Substitutions in a minibinder directed at an actinomycete YbaB/EbfC protein

The binder covers a largely nonpolar patch of strands and helices on its target, a YbaB/EbfC DNA-binding family protein from Actinomycetes, together with the loop that forms the target's C-terminal tail. All structures and outcomes described here are computed predictions, and none comes from an experiment.

Target sequence: MATATSRSGSISVVTTEQGLPISITVEPGELRRDPGALAGEILRLCKQAANRAGMERRAELEAAGLSADVLALTGLPKPEDVAEQELLEEQEYEQEPQSWLRPV

Starting binder sequence: SYLLKEALNLADKLEKKFIKIKKETDNKALKILIDAALKEIKEFFEKVKNGVDFSDKELNQYMDDFNFMAQTIEIIFEVFKKQ

The predicted pose of the binder on its target:
């Protein structure tokens, strides 16, 4: 399972190892925020938890002996890609969500 | 194309589900998330209508993203019912 939590701890997400959300916690005070900012933060945390789950799964497959070429075909994120994405997302705090999808 | 038919069926099912959830919820943040999800589904339908030739990898990615949207929206809907 993988997790992501907002800076204040007011929002948290838990996902399966496949990155599907199974638990989302939102403190009642968050409902008084701007709805667009709240929507954006929830989506970012869900994607962050899913990326962390994917990174963990990638590491498991690599340890099982899959080559880099085969790992690339999975589309699973590398640790450095996840870390970079999380830093960029800190700069975009409180924006409305732009997209559920990633570029193919 | 089997995968294209499967992706279209999933998108159609989810479009109907998301429209229903949007009508049932009072939560403005969830409505914004649903509107963004519906936009992605409609853009997928437009690409199919315009004859875009998707690879199997692209279709699988669409279906994974659609399932992610569905699971996320359903959990958020349940969370805000309890609040």
């Amino acid at each position: 399972m993988a997790t992501a939590t907002s800076r204040s701890g007011s929002i948290s997400v838990v996902t399966t190892e496949q990155g599907l959300p199974i638990s989302i916690t939102v403190e009642p005070g968050e409902l008084r925020r701007d709805p667009g900012a709240l929507a954006g933060e929830i989506l970012r945390l869900c994607k962050q938890a899913a990326n962390r789950a994917g990174m963990e799964r990638r590491a498991e497959l690599e340890a099982a002996g899959l080559s880099a070429d085969v790992l690339a075909l999975t589309g699973l994120p590398k640790p450095e890609d996840v870390a970079e994405q999380e830093l960029l997302e800190e700069q975009e705090y409180e924006q409305e969500p732009q997209s559920w999808l990633r570029p193919v | 194309s089997y995968l294209l038919k499967e992706a279209l069926n999933l998108a159609d099912k989810l479009e109907k589900k998301f429209i229903k959830i949007k009508k049932e919820t009072d939560n403005k943040a969830l409505k914004i998330l649903i509107d963004a999800a519906l936009k992605e589904i409609k853009e997928f339908f437009e690409k199919v209508k315009n004859g875009v030739d998707f690879s199997d990898k692209e279709l699988n990615q669409y279906m994974d993203d659609f399932n992610f949207m569905a699971q996320t929206i359903e959990i958020i809907f349940e969370v805000f019912k309890k609040q």

The 83-residue binder meets this surface mainly through its second and third helices. Helix 2 lies against the target helix bearing Pro35 and Ala39, while helix 3 runs along the target segment from Pro21 to Val26. Both contact Trp100 and Leu101 in the target's tail. Every substitution is made in the binder, and each mutant is built on and compared with the running best, initially the starting design.

(1) Q61W is predicted to bind worse than the starting design. Gln61, in binder helix 3, only grazes target Arg102 and Val104, whereas the tryptophan rests against target Leu101 and Arg102. Meanwhile, binder Glu40 loses its packing with target Leu101, and binder Thr72 with target Cys46. The large ring may gain its contacts at the expense of the fit elsewhere.

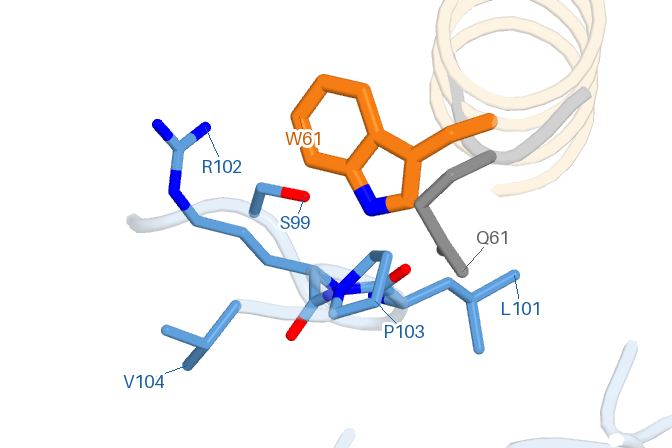
Q61W is shown with the old side chain in gray, the new one in orange and target residues, including Leu101, Arg102 and Val104, in blue. In every panel, a dashed line is a polar contact in that particular model; the text follows the consensus of the predictions, so the two can differ.

(2) T72I is strongly disfavored by the calculation. Thr72 of binder helix 3 sits against target Cys46 and Trp100. The mutant cannot be placed reliably on the target, so its contacts are unknown. Isoleucine keeps the β-branch of threonine but is larger and lacks the hydroxyl, and either difference could matter.

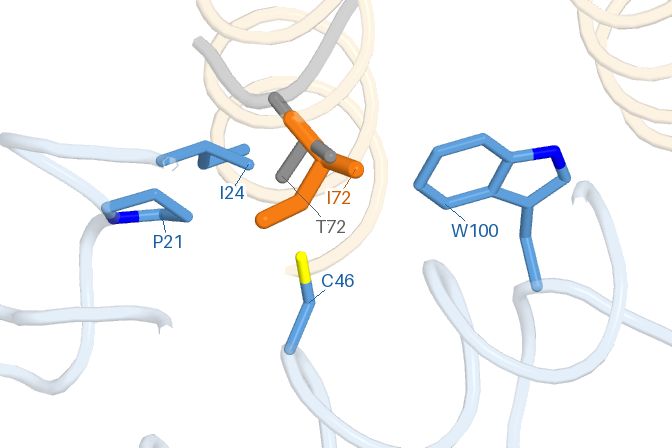
T72I is overlaid on the earlier design's pose, with target Pro21, Ile24, Cys46 and Trp100.

(3) The predicted effect of D65F is negative. Asp65 in binder helix 3 lies against target Leu101, while the phenylalanine merely brushes target Trp100. Binder helix 2 also loosens its hold on the tail: Leu33 loses its backbone hydrogen bond to target Trp100, Ala37 its packing with that residue, and Glu40 its hydrogen bond to target Ser99. The aromatic ring appears to disturb the seating of the tail.

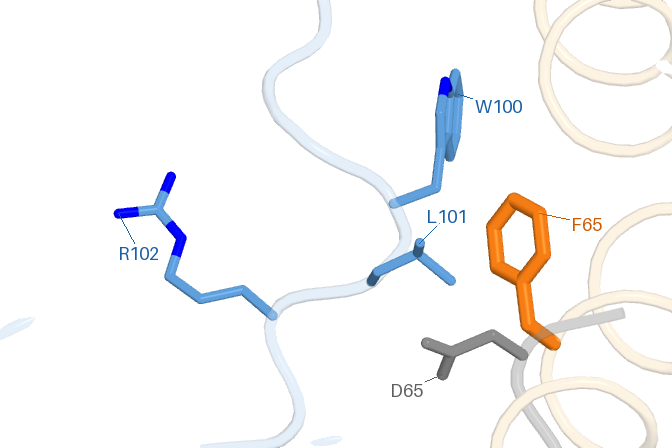
D65F is shown beside target Trp100, Leu101 and Arg102.

(4) A37V is a much poorer predicted binder. The methyl group of Ala37, in binder helix 2, touches target Trp100, and no dependable complex is obtained with valine. A plausible inference is that a branched side chain takes up room needed by the indole ring, although valine is also less suited to a helix.

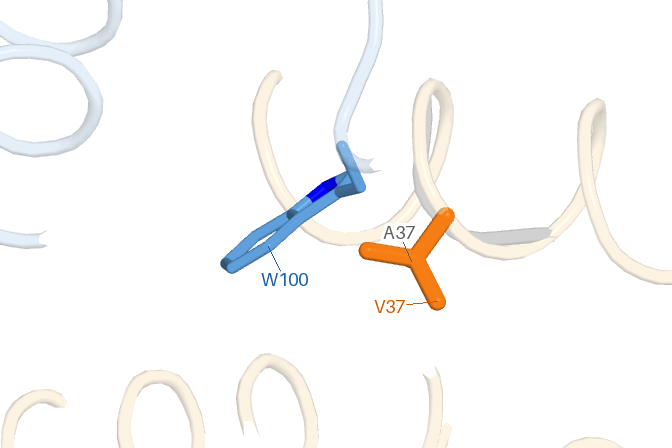
A37V is superimposed on the earlier design's pose, next to target Trp100.

(5) F68Y is predicted to be deleterious. Phe68 of binder helix 3 contacts target Pro21, Cys46, Lys47 and Trp100, of which tyrosine retains only Pro21 and Trp100. Packing shifts elsewhere too: binder Leu33 and Phe80 reach target Ile42, binder Thr72 exchanges target Cys46 for Pro21, and binder Gln71 stops packing against that proline. The added hydroxyl seems hard to accommodate in this mostly nonpolar site.

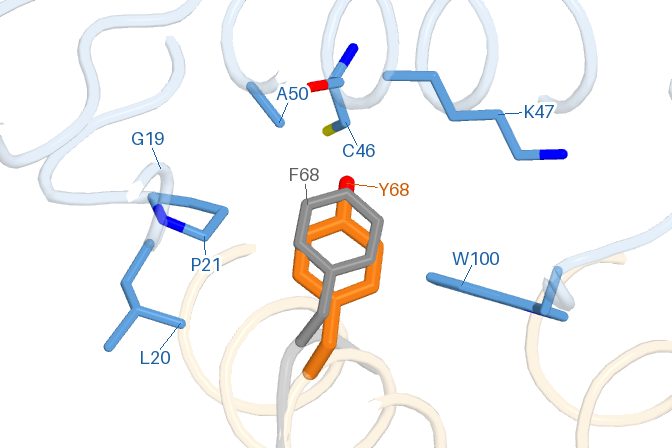
F68Y is shown among target residues including Pro21, Cys46, Lys47 and Trp100.

(6) I32A has a large negative predicted effect. Ile32, in binder helix 2, spans Pro35 and Ala39 of the target helix and Pro97 of the target tail. With alanine, the position of the binder is uncertain. A methyl group is probably too short to bridge these parts of the target.

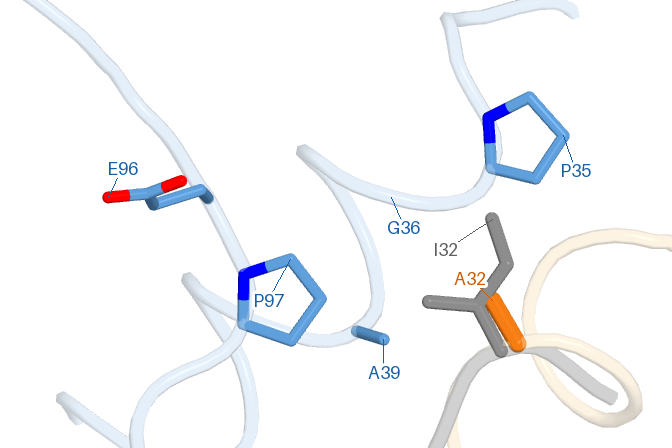
I32A is shown with target Pro35, Ala39 and Pro97 and their neighbors.

(7) F68D is predicted to bind far worse. It removes the binder ring that lies between target Pro21, Cys46, Lys47 and Trp100, and no well-defined complex results. Aspartate offers little nonpolar surface, and its charge would be costly to bury. Together with the tyrosine result, this suggests that the site prefers a large, wholly nonpolar side chain.

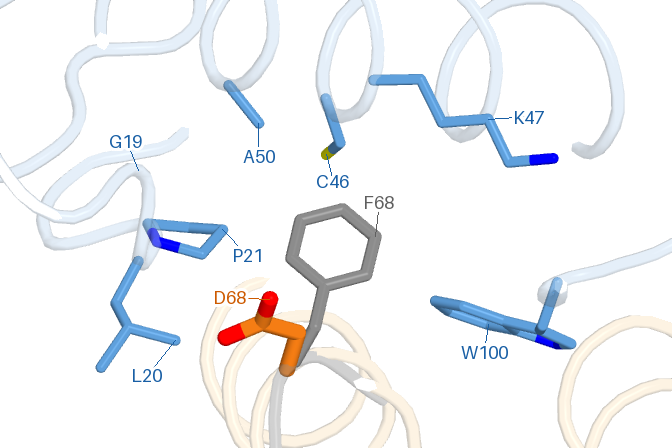
F68D is overlaid on the earlier design's pose, near target Pro21, Cys46, Lys47 and Trp100.

(8) The calculation heavily disfavors A29F. Ala29 of binder helix 2 fits against target Pro35, Leu38 and Ala39, whereas the mutant has no reliable bound arrangement. The helices approach closely here, and a phenyl ring would probably hold them apart.

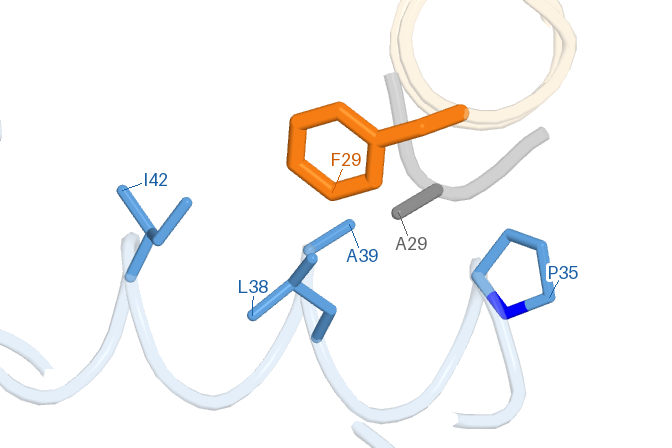
A29F is shown against target Pro35, Leu38, Ala39 and Ile42.

(9) I32G is predicted to be highly deleterious. Glycine leaves the binder no side chain here to meet target Pro35, Ala39 and Pro97, and the mode of binding is unresolved. As with alanine, lost nonpolar packing is the likely cause, and the flexibility of glycine may also weaken helix 2.

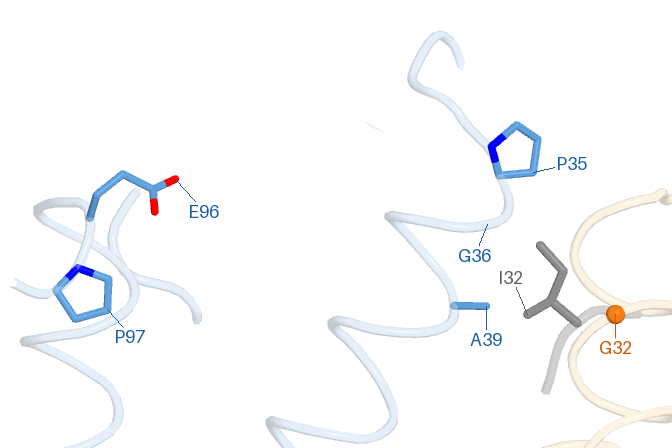
I32G is shown near target Pro35, Gly36, Ala39, Glu96 and Pro97.

(10) L33W gives a far poorer predicted binder. Leu33, in binder helix 2, contacts target Ala39, Leu43 and Trp100 and makes a backbone hydrogen bond to Trp100. No trustworthy placement emerges for the mutant. Its bulky indole may compete for the space that the target's own tryptophan occupies.

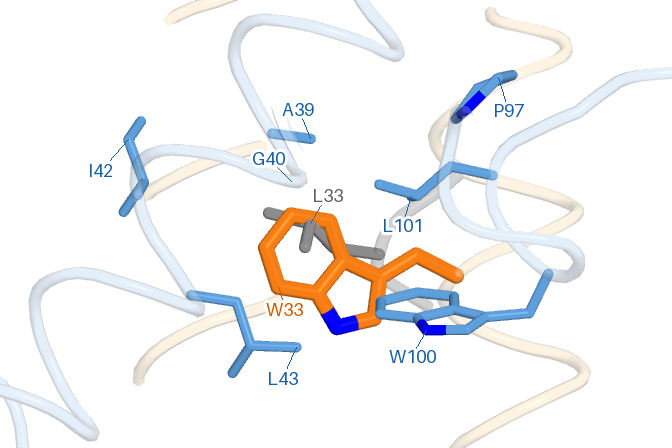
L33W is shown with target residues including Ala39, Ile42, Leu43 and Trp100.

(11) M69A is predicted to bind better and replaces the starting design as the running best. At this position in binder helix 3, methionine and alanine both touch target Trp100. Binder Glu40 now packs against Trp100 and hydrogen-bonds to its backbone, and binder Gln61 bonds to the backbone of target Arg102, although binder Ala37 loses contact with Trp100. The shorter side chain may let the tail settle into a position better suited to these polar interactions.

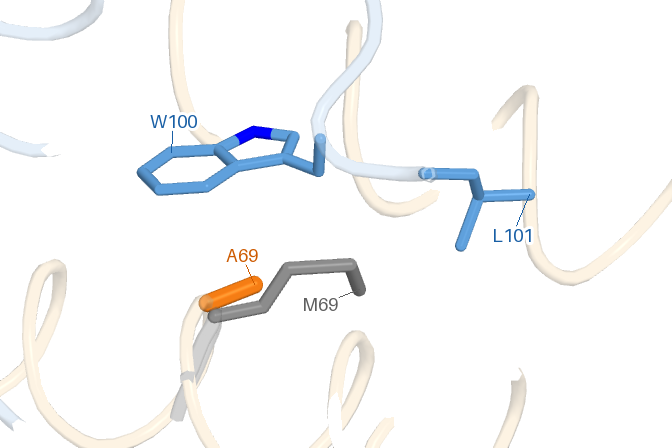
M69A is shown beside target Trp100 and Leu101.

(12) T72N, made on the M69A background, has a strongly negative predicted effect. Binder Thr72 adjoins target Cys46 and Trp100, but the complex with asparagine is too uncertain for contacts to be assigned. Since a polar and a nonpolar replacement both fare badly, and both are larger than threonine, size and shape may matter more here than polarity.

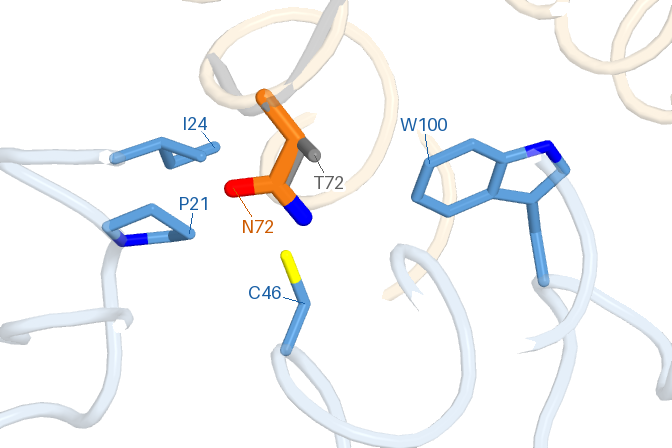
T72N is superimposed on the earlier design's pose, with target Pro21, Ile24, Cys46 and Trp100.

(13) I76L is favored by the calculation and joins M69A in the running best. Both isomers reach from binder helix 3 to Ile24 on a target strand and Ile42 on a target helix. Binder Val79 gains contact with target Val26, while binder Thr72 loses target Cys46. These small changes do not clearly explain the gain, which may reflect the shape of leucine or its greater preference for helices.

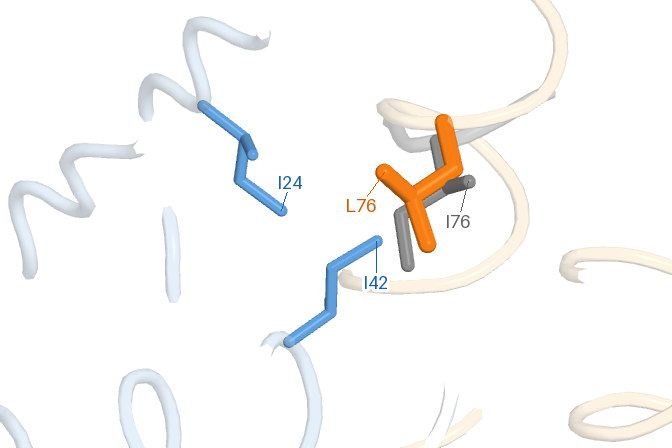
I76L is shown with target Ile24 and Ile42.

(14) E40D is predicted to be beneficial and is carried forward, making the running best M69A+I76L+E40D. Like glutamate, the aspartate in binder helix 2 hydrogen-bonds to target Ser99 and the backbone of Trp100, and lies against Ser99 and Leu101. It no longer packs against Trp100. Elsewhere, binder Ile32 gains target Glu96 and binder Val79 loses target Val26. A shorter, less flexible side chain may make the same hydrogen bonds at a lower cost in conformational freedom.

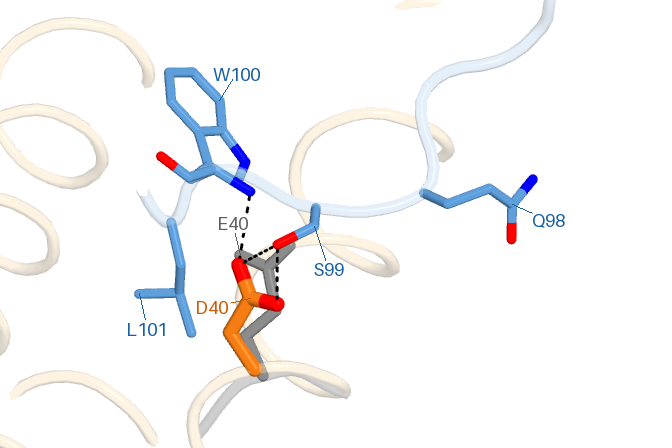
E40D is shown alongside target Gln98, Ser99, Trp100 and Leu101.

(15) F80P is a poorer predicted binder than the running best. Phe80, near the end of binder helix 3, covers target Val26 and Leu31, whereas proline makes no persistent contact with the target. The hydrogen bond from binder Gln83 to the backbone of target Val26 also disappears. Besides removing the ring, proline probably distorts the end of the helix, since it has no backbone amide hydrogen to donate.

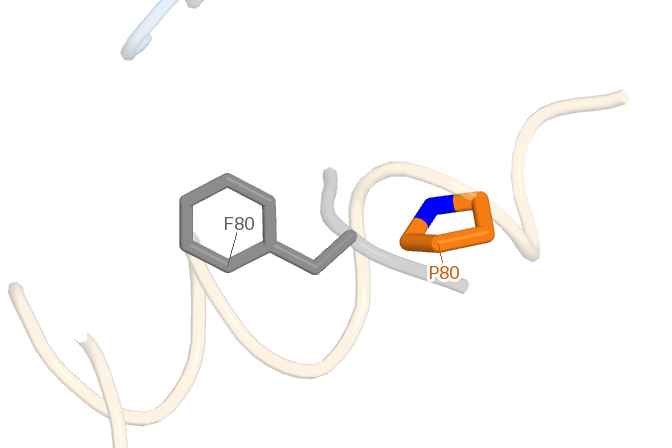
F80P is shown with the old binder laid onto the new pose and no target residue near enough to be drawn.

(16) A29V is predicted to be about neutral and is not carried forward. Valine meets the same target residues as alanine, namely Pro35, Leu38 and Ala39, while binder Leu33 loses contact with target Ile42. Set beside A29F, this suggests that the position has room for a modest increase in size but not for an aromatic ring.

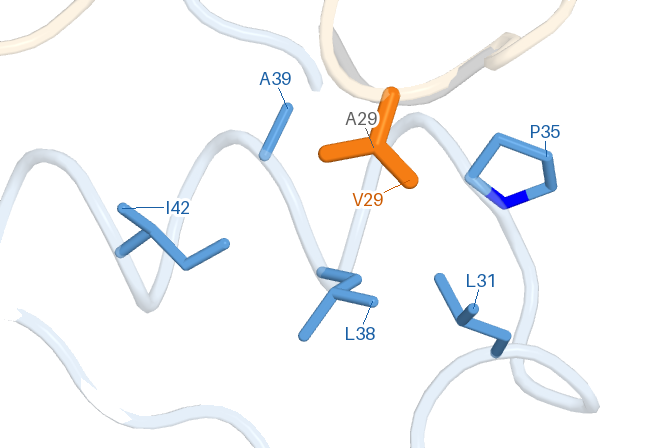
A29V is shown among target residues including Pro35, Leu38, Ala39 and Ile42.

(17) L76F is predicted to bind worse, leaving the running best unchanged. Binder Leu76 touches both target Ile24 and Ile42, but phenylalanine keeps only Ile42. New contacts from binder Thr72 to target Cys46 and from binder Ile75 to target Ser23 apparently do not compensate. Of the side chains tried here, leucine seems the closest match to the space between strand and helix.

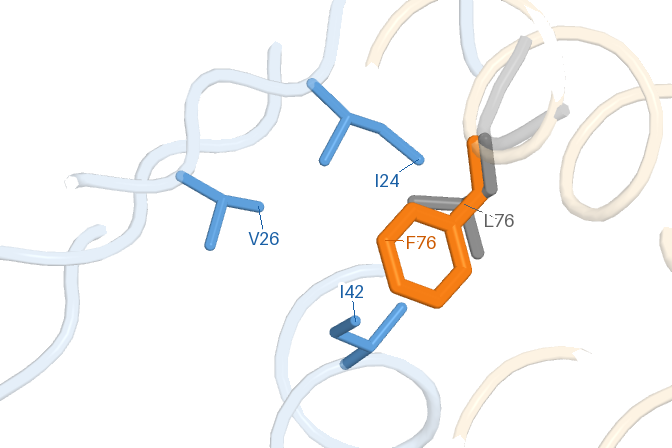
L76F is shown with target Ile24, Val26 and Ile42.

The best design overall is E40D+M69A+I76L. It is predicted to bind far better than the starting design, and its interface is modelled with confidence.

Final binder sequence: SYLLKEALNLADKLEKKFIKIKKETDNKALKILIDAALKDIKEFFEKVKNGVDFSDKELNQYMDDFNFAAQTIEILFEVFKKQ

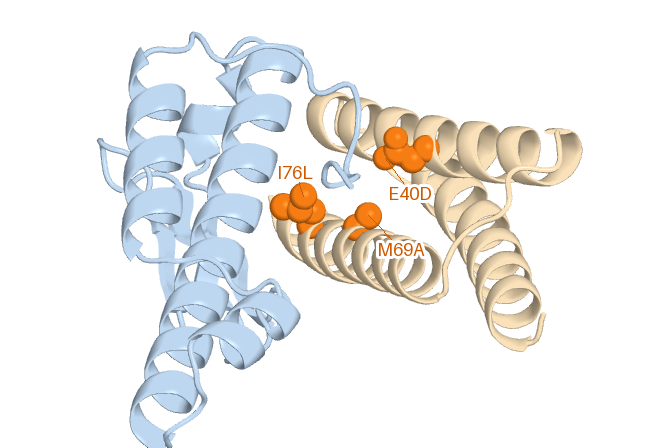
The final complex is shown with the target in pale blue, the binder in pale orange and the side chains of E40D+M69A+I76L as orange spheres.

The predictions favor a binder that covers the target's strand and helix surface with closely fitted nonpolar side chains. On binder helix 2, this means a small residue at position 29, either alanine or valine, followed by the larger aliphatic Ile32 and Leu33. On binder helix 3, it means Phe68 against target Pro21 and Cys46, Leu76 against target Ile24 and Ile42, and Phe80 against target Val26 and Leu31. Binder Ile75 adds packing, and binder Gln71 and Gln83 hydrogen-bond to the target backbone, although no mutant tests these positions.

The target's tail appears to need room and polar partners. The predictions favor compact binder residues near target Trp100, namely Ala37, Ala69 and Thr72, and a short carboxylate at binder position 40 to engage target Ser99 and the Trp100 backbone. Binder Gln61 and Asp65 are preferred to the aromatic replacements tried. In the final model both bond to the tail's backbone, and Asp65 forms a salt bridge with target Arg102. The changes to avoid in the binder are added bulk at positions 33, 37 and 72, aromatic rings at 29, 61, 65 and 76, truncation at 32, polar groups at 68, and proline at 80.